Client: The target is an ACB domain-containing protein from a viral metagenome, with this sequence: MELNLEQQFQDYVALIKTKDPLPSDSDLLILYGLYKQSTQGDCNTPQPWSIQLAARARWDAWYKNYGMDRNVAMEKYIEKVNELMDEQNGGQ

The starting nanobody is: EVKLVESGGGLVQPGGSLRLSCAASGSKYKFALMGWYRQTPGKQRDLVADITYSGSINYGDSVKGRFTISRDNTKNTVYLQMNSLKPEDTAVYYCYGWILYSEDYWGQGTQVTVSS

Here is the predicted structure of the unmutated complex.
Amino acid sequence: MELNLEQQFQDYVALIKTKDPLPSDSDLLILYGLYKQSTQGDCNTPQPWSIQLAARARWDAWYKNYGMDRNVAMEKYIEKVNELMDEQNGGQ
Amino acid sequence: EVKLVESGGGLVQPGGSLRLSCAASGSKYKFALMGWYRQTPGKQRDLVADITYSGSINYGDSVKGRFTISRDNTKNTVYLQMNSLKPEDTAVYYCYGWILYSEDYWGQGTQVTVSS
């Protein structure tokens, strides 16, 4: 059985949950945006008002990837997780 | 099974105070975001406050200056100190949280009633 990209992506979604300490807030937004693009495709909801800063930041992170192919988003998610796990292991 | 369990709701007179707590059980993972929403019958849930793991805080406009959110990262627990309570604060208060912004969880809600 060949491991497919979707399975690898889900394995990495599980892997990043083990990181301690958690990634920075900015890195979490990057991961969120790639996750949403990977699982739901292009952003399809209205932009929240700027007064809702946390919801707006998450929306902006998702929208930033607009037009990105889902497989590319999965690959970039995996790359980001590898980068963050390498920092944990001594690359920082 | 991950569960968010609220406590601390109840009946209080206007001008009074309450402290809500919400503890996550069944999760070995930290929540990147925890917070509180509230809802009155027939309306959408409104953001009251949220707080990131690193301590960044956002408040709804109607509670700013009266409510204080905090969290204990070692216990996966978020708190809401509610001061100067008004009848308009009467609602069901829901805890929520996200693990790495990919998995969201909601509590069952706790009733807060501000009435003389």

Consultant: Every structure and outcome here is a computed prediction, and none comes from an assay.

Client: The first mutant is S to L at position 102, numbering straight along the chain. This CDR3 serine rests against target Y35. What happens?

Consultant: Predicted binding is essentially unchanged, so the parent, our best design so far, stays. The leucine reaches target Y32 as well as Y35, and binder L100 picks up target L28, but the added hydrophobic contact brings no evident benefit.

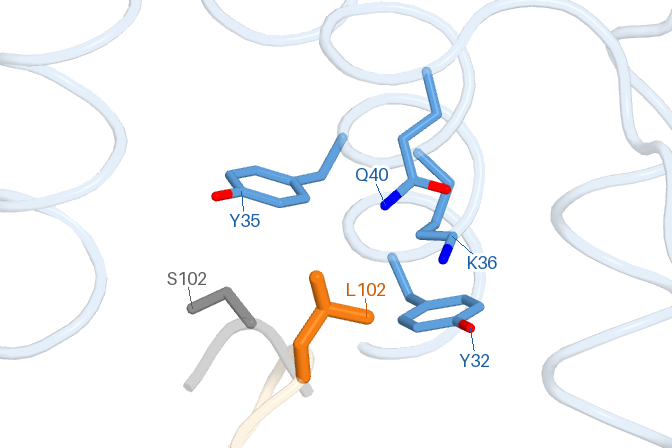
S to L at position 102 near target Y32 and Y35, with the old side chain gray, the new one orange and target residues blue. Here and below, any dashes link polar atoms that lie close in one sampled model; a bond that most other predictions lack is treated as absent in the text.

Client: What about S to H at position 54, in CDR2? The serine hydrogen-bonds to target D25.

Consultant: This mutant outperforms the parent in silico and takes its place. The histidine hydrogen-bonds to the backbone of target L22 and P23 and lies against P23, S24 and D25. Its ring probably suits this loop by offering both a flat surface and polar nitrogens. The pose also shifts: binder Y96 gains a hydrogen bond to target R58, binder Y101 moves from target L28 toward V13 and K17, and binder L100 leaves target I16 and K17.

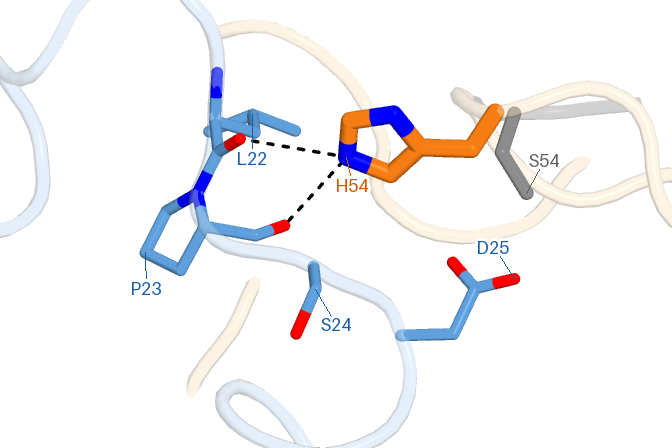
S to H at position 54, beside target L22, P23, S24 and D25.

Client: Suppose we pair H to S at position 54 with Y to D at position 101. H54 holds that target loop, while Y101, in CDR3, touches target V13, K17 and Y35 and hydrogen-bonds to Y77 and the V13 backbone.

Consultant: The pair is predicted to weaken binding. S54 returns to target D25, and D101 forms a salt bridge with target K17 but loses the tyrosine's hydrogen bonds. Giving up the histidine could explain the decline by itself, so the aspartate's effect is unclear.

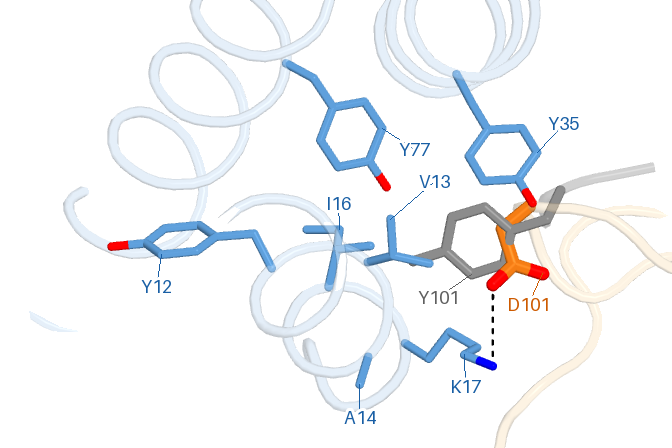
Y to D at position 101, among target V13, K17, Y35 and Y77.

Client: And H to K at position 54, where the histidine bonds to the backbone of target L22 and P23?

Consultant: It underperforms badly in silico, and no reliable binding pose emerges. Lysine might seem a natural partner for nearby target D25, but a flexible charged chain is probably a poor substitute for a compact ring against this loop.

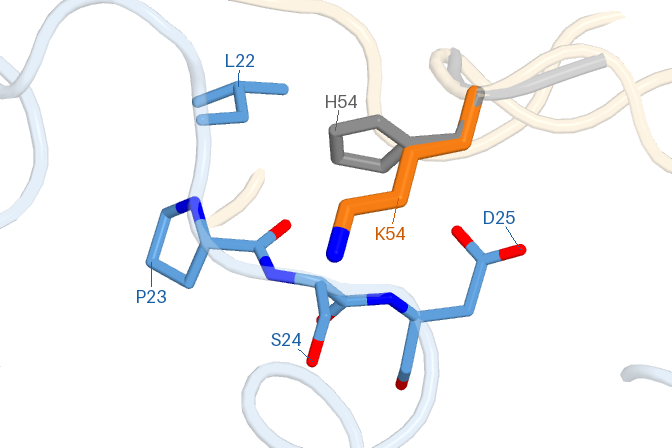
H to K at position 54, laid onto the parent's pose near target L22, P23, S24 and D25.

Client: How does D to S at position 104 fare? That CDR3 aspartate makes a salt bridge with target R58.

Consultant: It performs about like the parent in silico, and is not kept. The serine has no lasting contact with the target, while binder N58, L100 and Y101 gain contacts with target L53, K17 and Y77, respectively. Either these compensate or the salt bridge contributes little.

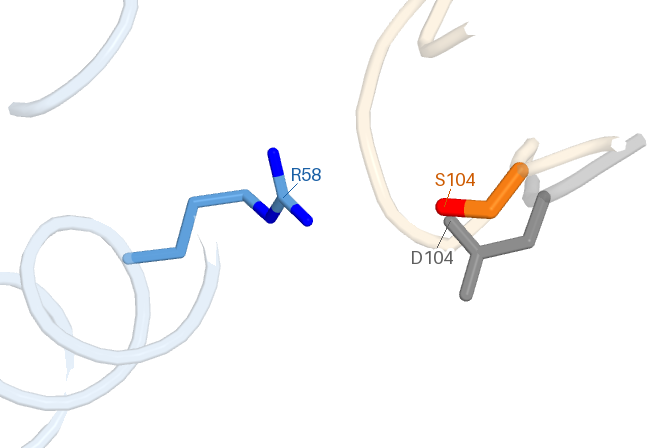
D to S at position 104, near target R58.

Client: Take two CDR1 mutations together: Y to F at position 29 and F to Y at position 31. Y29 leans on target K17, and F31 only grazes target L22.

Consultant: They are predicted to weaken binding sharply, leaving no trustworthy pose. One removes a hydroxyl and the other adds one. The added polar group might disturb how CDR1 folds, but neither mutation can be singled out.

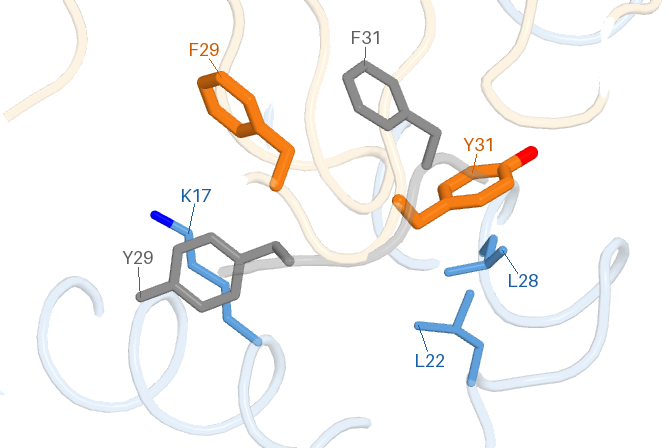
Y to F at position 29 and F to Y at position 31, with target K17, L22 and L28.

Client: What of L to Y at position 33, also in CDR1? The leucine just brushes target A54.

Consultant: That mutant underperforms in silico. The tyrosine makes only glancing contact with target L29 and R58. Its bulk may be awkward here, though such faint contacts do not explain the loss.

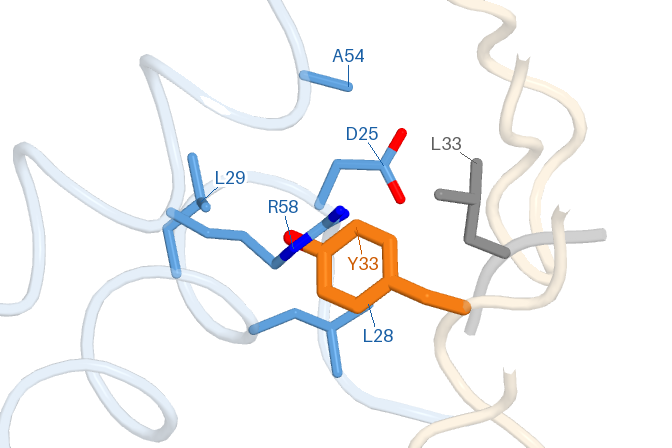
L to Y at position 33, near target L29, A54 and R58.

Client: In CDR2, Y53 sits against target L22. What does Y to S at position 53 do?

Consultant: The mutation is predicted to weaken binding. Serine scarcely reaches L22, which suggests that this hydrophobic target side chain benefits from a broad ring covering it.

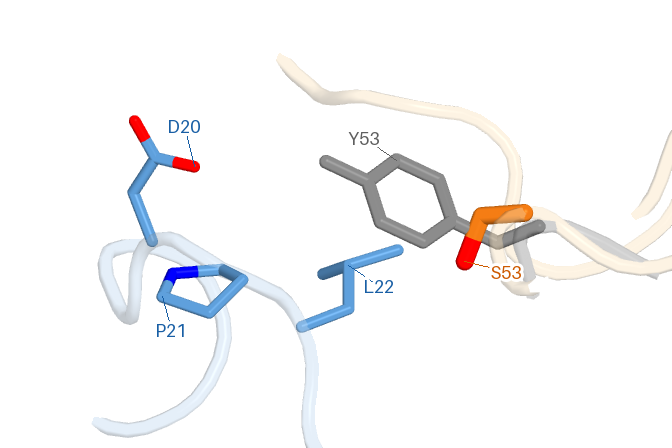
Y to S at position 53, beside target D20, P21 and L22.

Client: And Y to P at position 53, replacing the same ring on target L22?

Consultant: In silico it underperforms by a wide margin, with no dependable pose. Proline gives up the ring's reach, as serine does, and also restricts the backbone, which may distort CDR2 right beside binder H54.

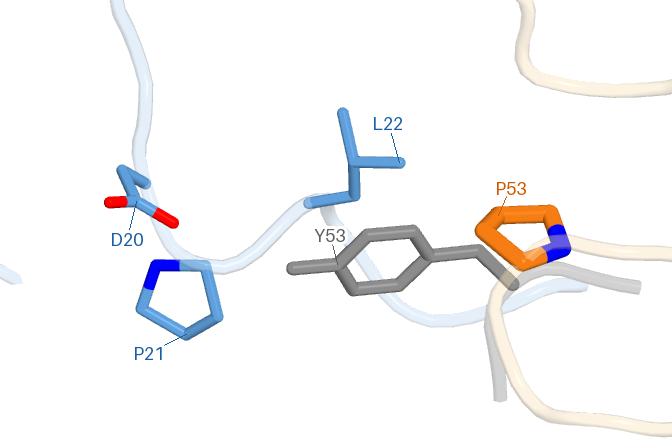
Y to P at position 53, with target D20, P21 and L22.

Client: Next door, binder T52 touches target D25 and hydrogen-bonds to it. How about T to H at position 52?

Consultant: The parent outperforms this mutant in silico. H52 keeps the hydrogen bond, and binder N58 and L100 gain contacts, but binder H54 loses touch with D25. The contacts give no clear reason for the decline.

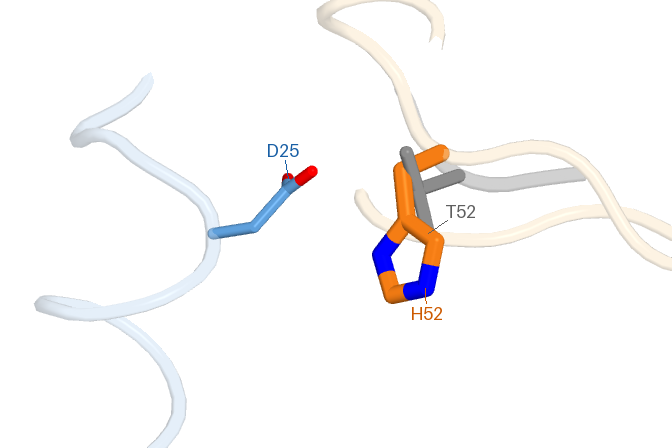
T to H at position 52, facing target D25.

Client: What if that threonine on target D25 changes from T to L at position 52?

Consultant: Binding is predicted to weaken severely, and the complex has no convincing pose. Leucine would put a purely hydrophobic group beside a carboxylate, probably shielding it from water without offering a polar partner.

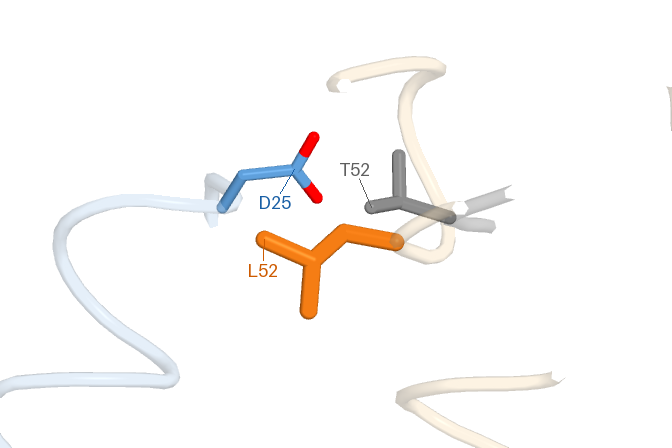
T to L at position 52, next to target D25.

Client: Back in CDR3, L100 nestles against target L28. What comes of L to K at position 100?

Consultant: The mutant underperforms heavily in silico and cannot be placed on the target with confidence. The site is lined by hydrophobic target residues such as I16, L28 and L31, with K17 and K19 nearby, so a positive charge is likely unwelcome.

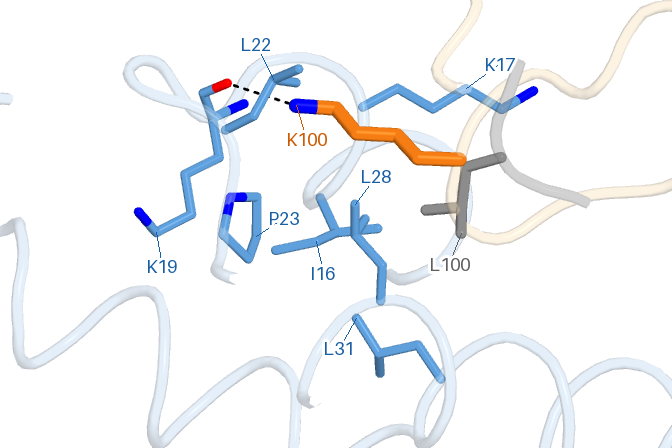
L to K at position 100, among target I16, K17, K19, L28 and L31.

Client: Consider H to Q at position 54 with W to F at position 98. H54 bonds to the backbone of target L22 and P23, and W98, in CDR3, lies against target Y32 and R58.

Consultant: Together they are predicted to weaken binding. Q54 keeps only the bond to P23, and F98 retains R58 but loses Y32. Binder S56 also drops its hydrogen bond to target D25, although binder L100 regains target I16. Both new side chains cover less of the target, so either could be responsible.

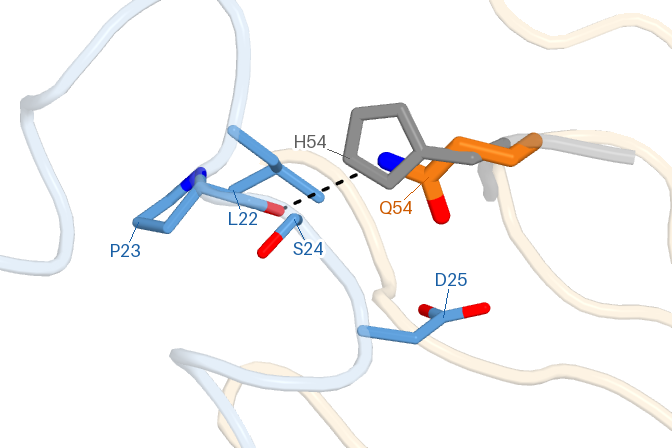
H to Q at position 54, beside target L22, P23, S24 and D25.

Client: What about T to R at position 52 with Y to N at position 101? T52 hydrogen-bonds to target D25, and Y101 contacts target V13, K17, Y35 and Y77.

Consultant: This mutant outperforms the parent by a large margin in silico, and both mutations carry forward. R52 lies against D25, though without a modelled hydrogen bond or salt bridge. N101 touches Y35 and Y77 and keeps the hydrogen bond to Y77. Meanwhile, binder H54 loses some contact with target P23 and D25, and binder S56 loses its bond to D25.

Arginine may complement the aspartate's charge, and the smaller asparagine may fit more easily between the target's helices. The contacts alone do not account for the gain, and neither mutation can take sole credit.

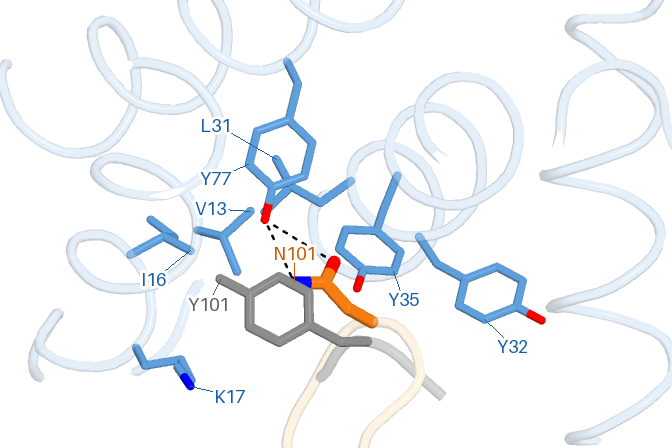
Y to N at position 101, among target V13, K17, Y35 and Y77.

Client: In this parent, L100 touches target I16 and L28. How does L to F at position 100 do?

Consultant: It is predicted to weaken binding greatly, even though the phenylalanine keeps both contacts and adds target L22 and P23. The rigid ring may be too large for the site, so touching more of the target need not mean fitting it better.

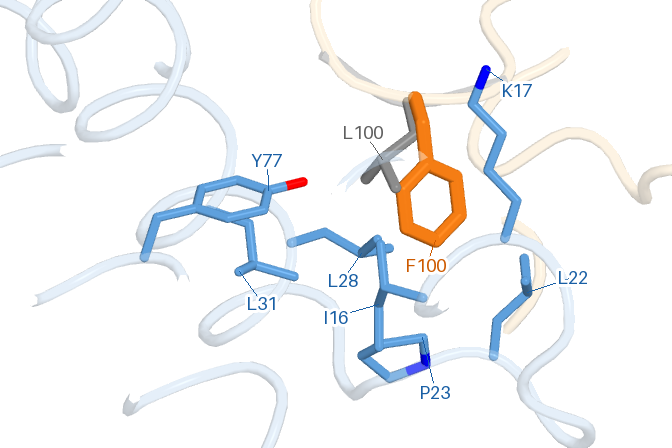
L to F at position 100, surrounded by target I16, L22, P23 and L28.

Client: And L to I at position 100, starting from the same contacts with target I16 and L28?

Consultant: That one is predicted to strengthen binding and becomes the parent. Isoleucine keeps I16 and L28 and adds target K17. It matches leucine in size but branches nearer the backbone, which seems to fit this site better without lysine's charge or phenylalanine's bulk.

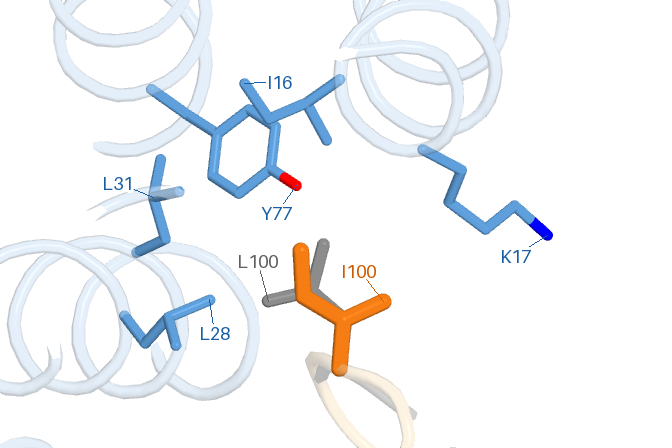
L to I at position 100, with target I16, K17 and L28.

Client: What does Y to L at position 29 do, where the CDR1 tyrosine rests on target K17?

Consultant: Predicted binding holds about steady, and the parent stays. Leucine still touches K17, and binder S102 gains contact with target Y35. Neither ring nor hydroxyl seems essential here, which hints that position 31 matters more in the earlier CDR1 pair, though that mutant has a different parent.

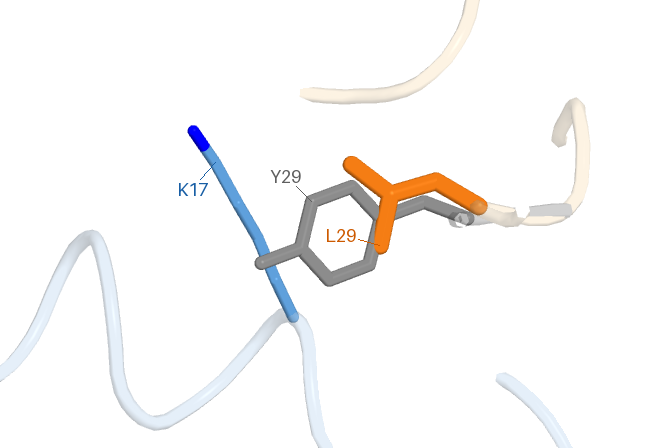
Y to L at position 29, against target K17.

Client: Which design comes out best overall?

Consultant: The one with T to R at position 52, S to H at position 54, L to I at position 100 and Y to N at position 101. It far outperforms the starting nanobody in silico, and its interface is predicted with confidence. Its sequence is: EVKLVESGGGLVQPGGSLRLSCAASGSKYKFALMGWYRQTPGKQRDLVADIRYHGSINYGDSVKGRFTISRDNTKNTVYLQMNSLKPEDTAVYYCYGWIINSEDYWGQGTQVTVSS

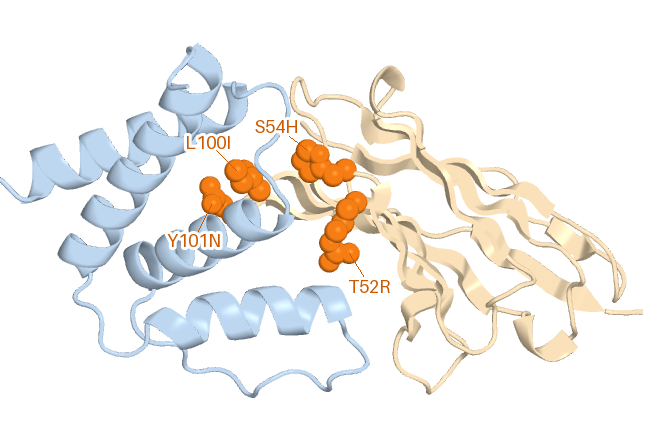
The whole final complex, with the target pale blue, the binder pale orange and side chains that differ from the start as orange spheres.

Client: So what does this target want from a binder?

Consultant: The predictions favor CDR2 holding the target's stretch from L22 to D25. That means a broad ring at binder position 53 over L22, histidine at 54 bonding to the loop backbone, and a polar side chain at 52 facing D25. Arginine does best there, though only seen together with N101.

In CDR3, they favor a medium-sized aliphatic residue at 100, preferably isoleucine, against target I16, K17 and L28, and a hydrogen-bonding partner for target Y77 at 101. Binder W98 covers target L28, Y32 and R58, binder Y96 hydrogen-bonds to R58, and binder E103 forms a salt bridge with target K17, though none of these is changed on its own. Binder positions 29, 102 and 104 look more tolerant.

The predictions argue against lysine at 54 or 100, phenylalanine at 100, leucine or histidine at 52, serine or proline at 53, tyrosine at 33, and combining F29 with Y31. Overall, they favor side chains matched to each site in shape and polarity over those that simply touch more of the target.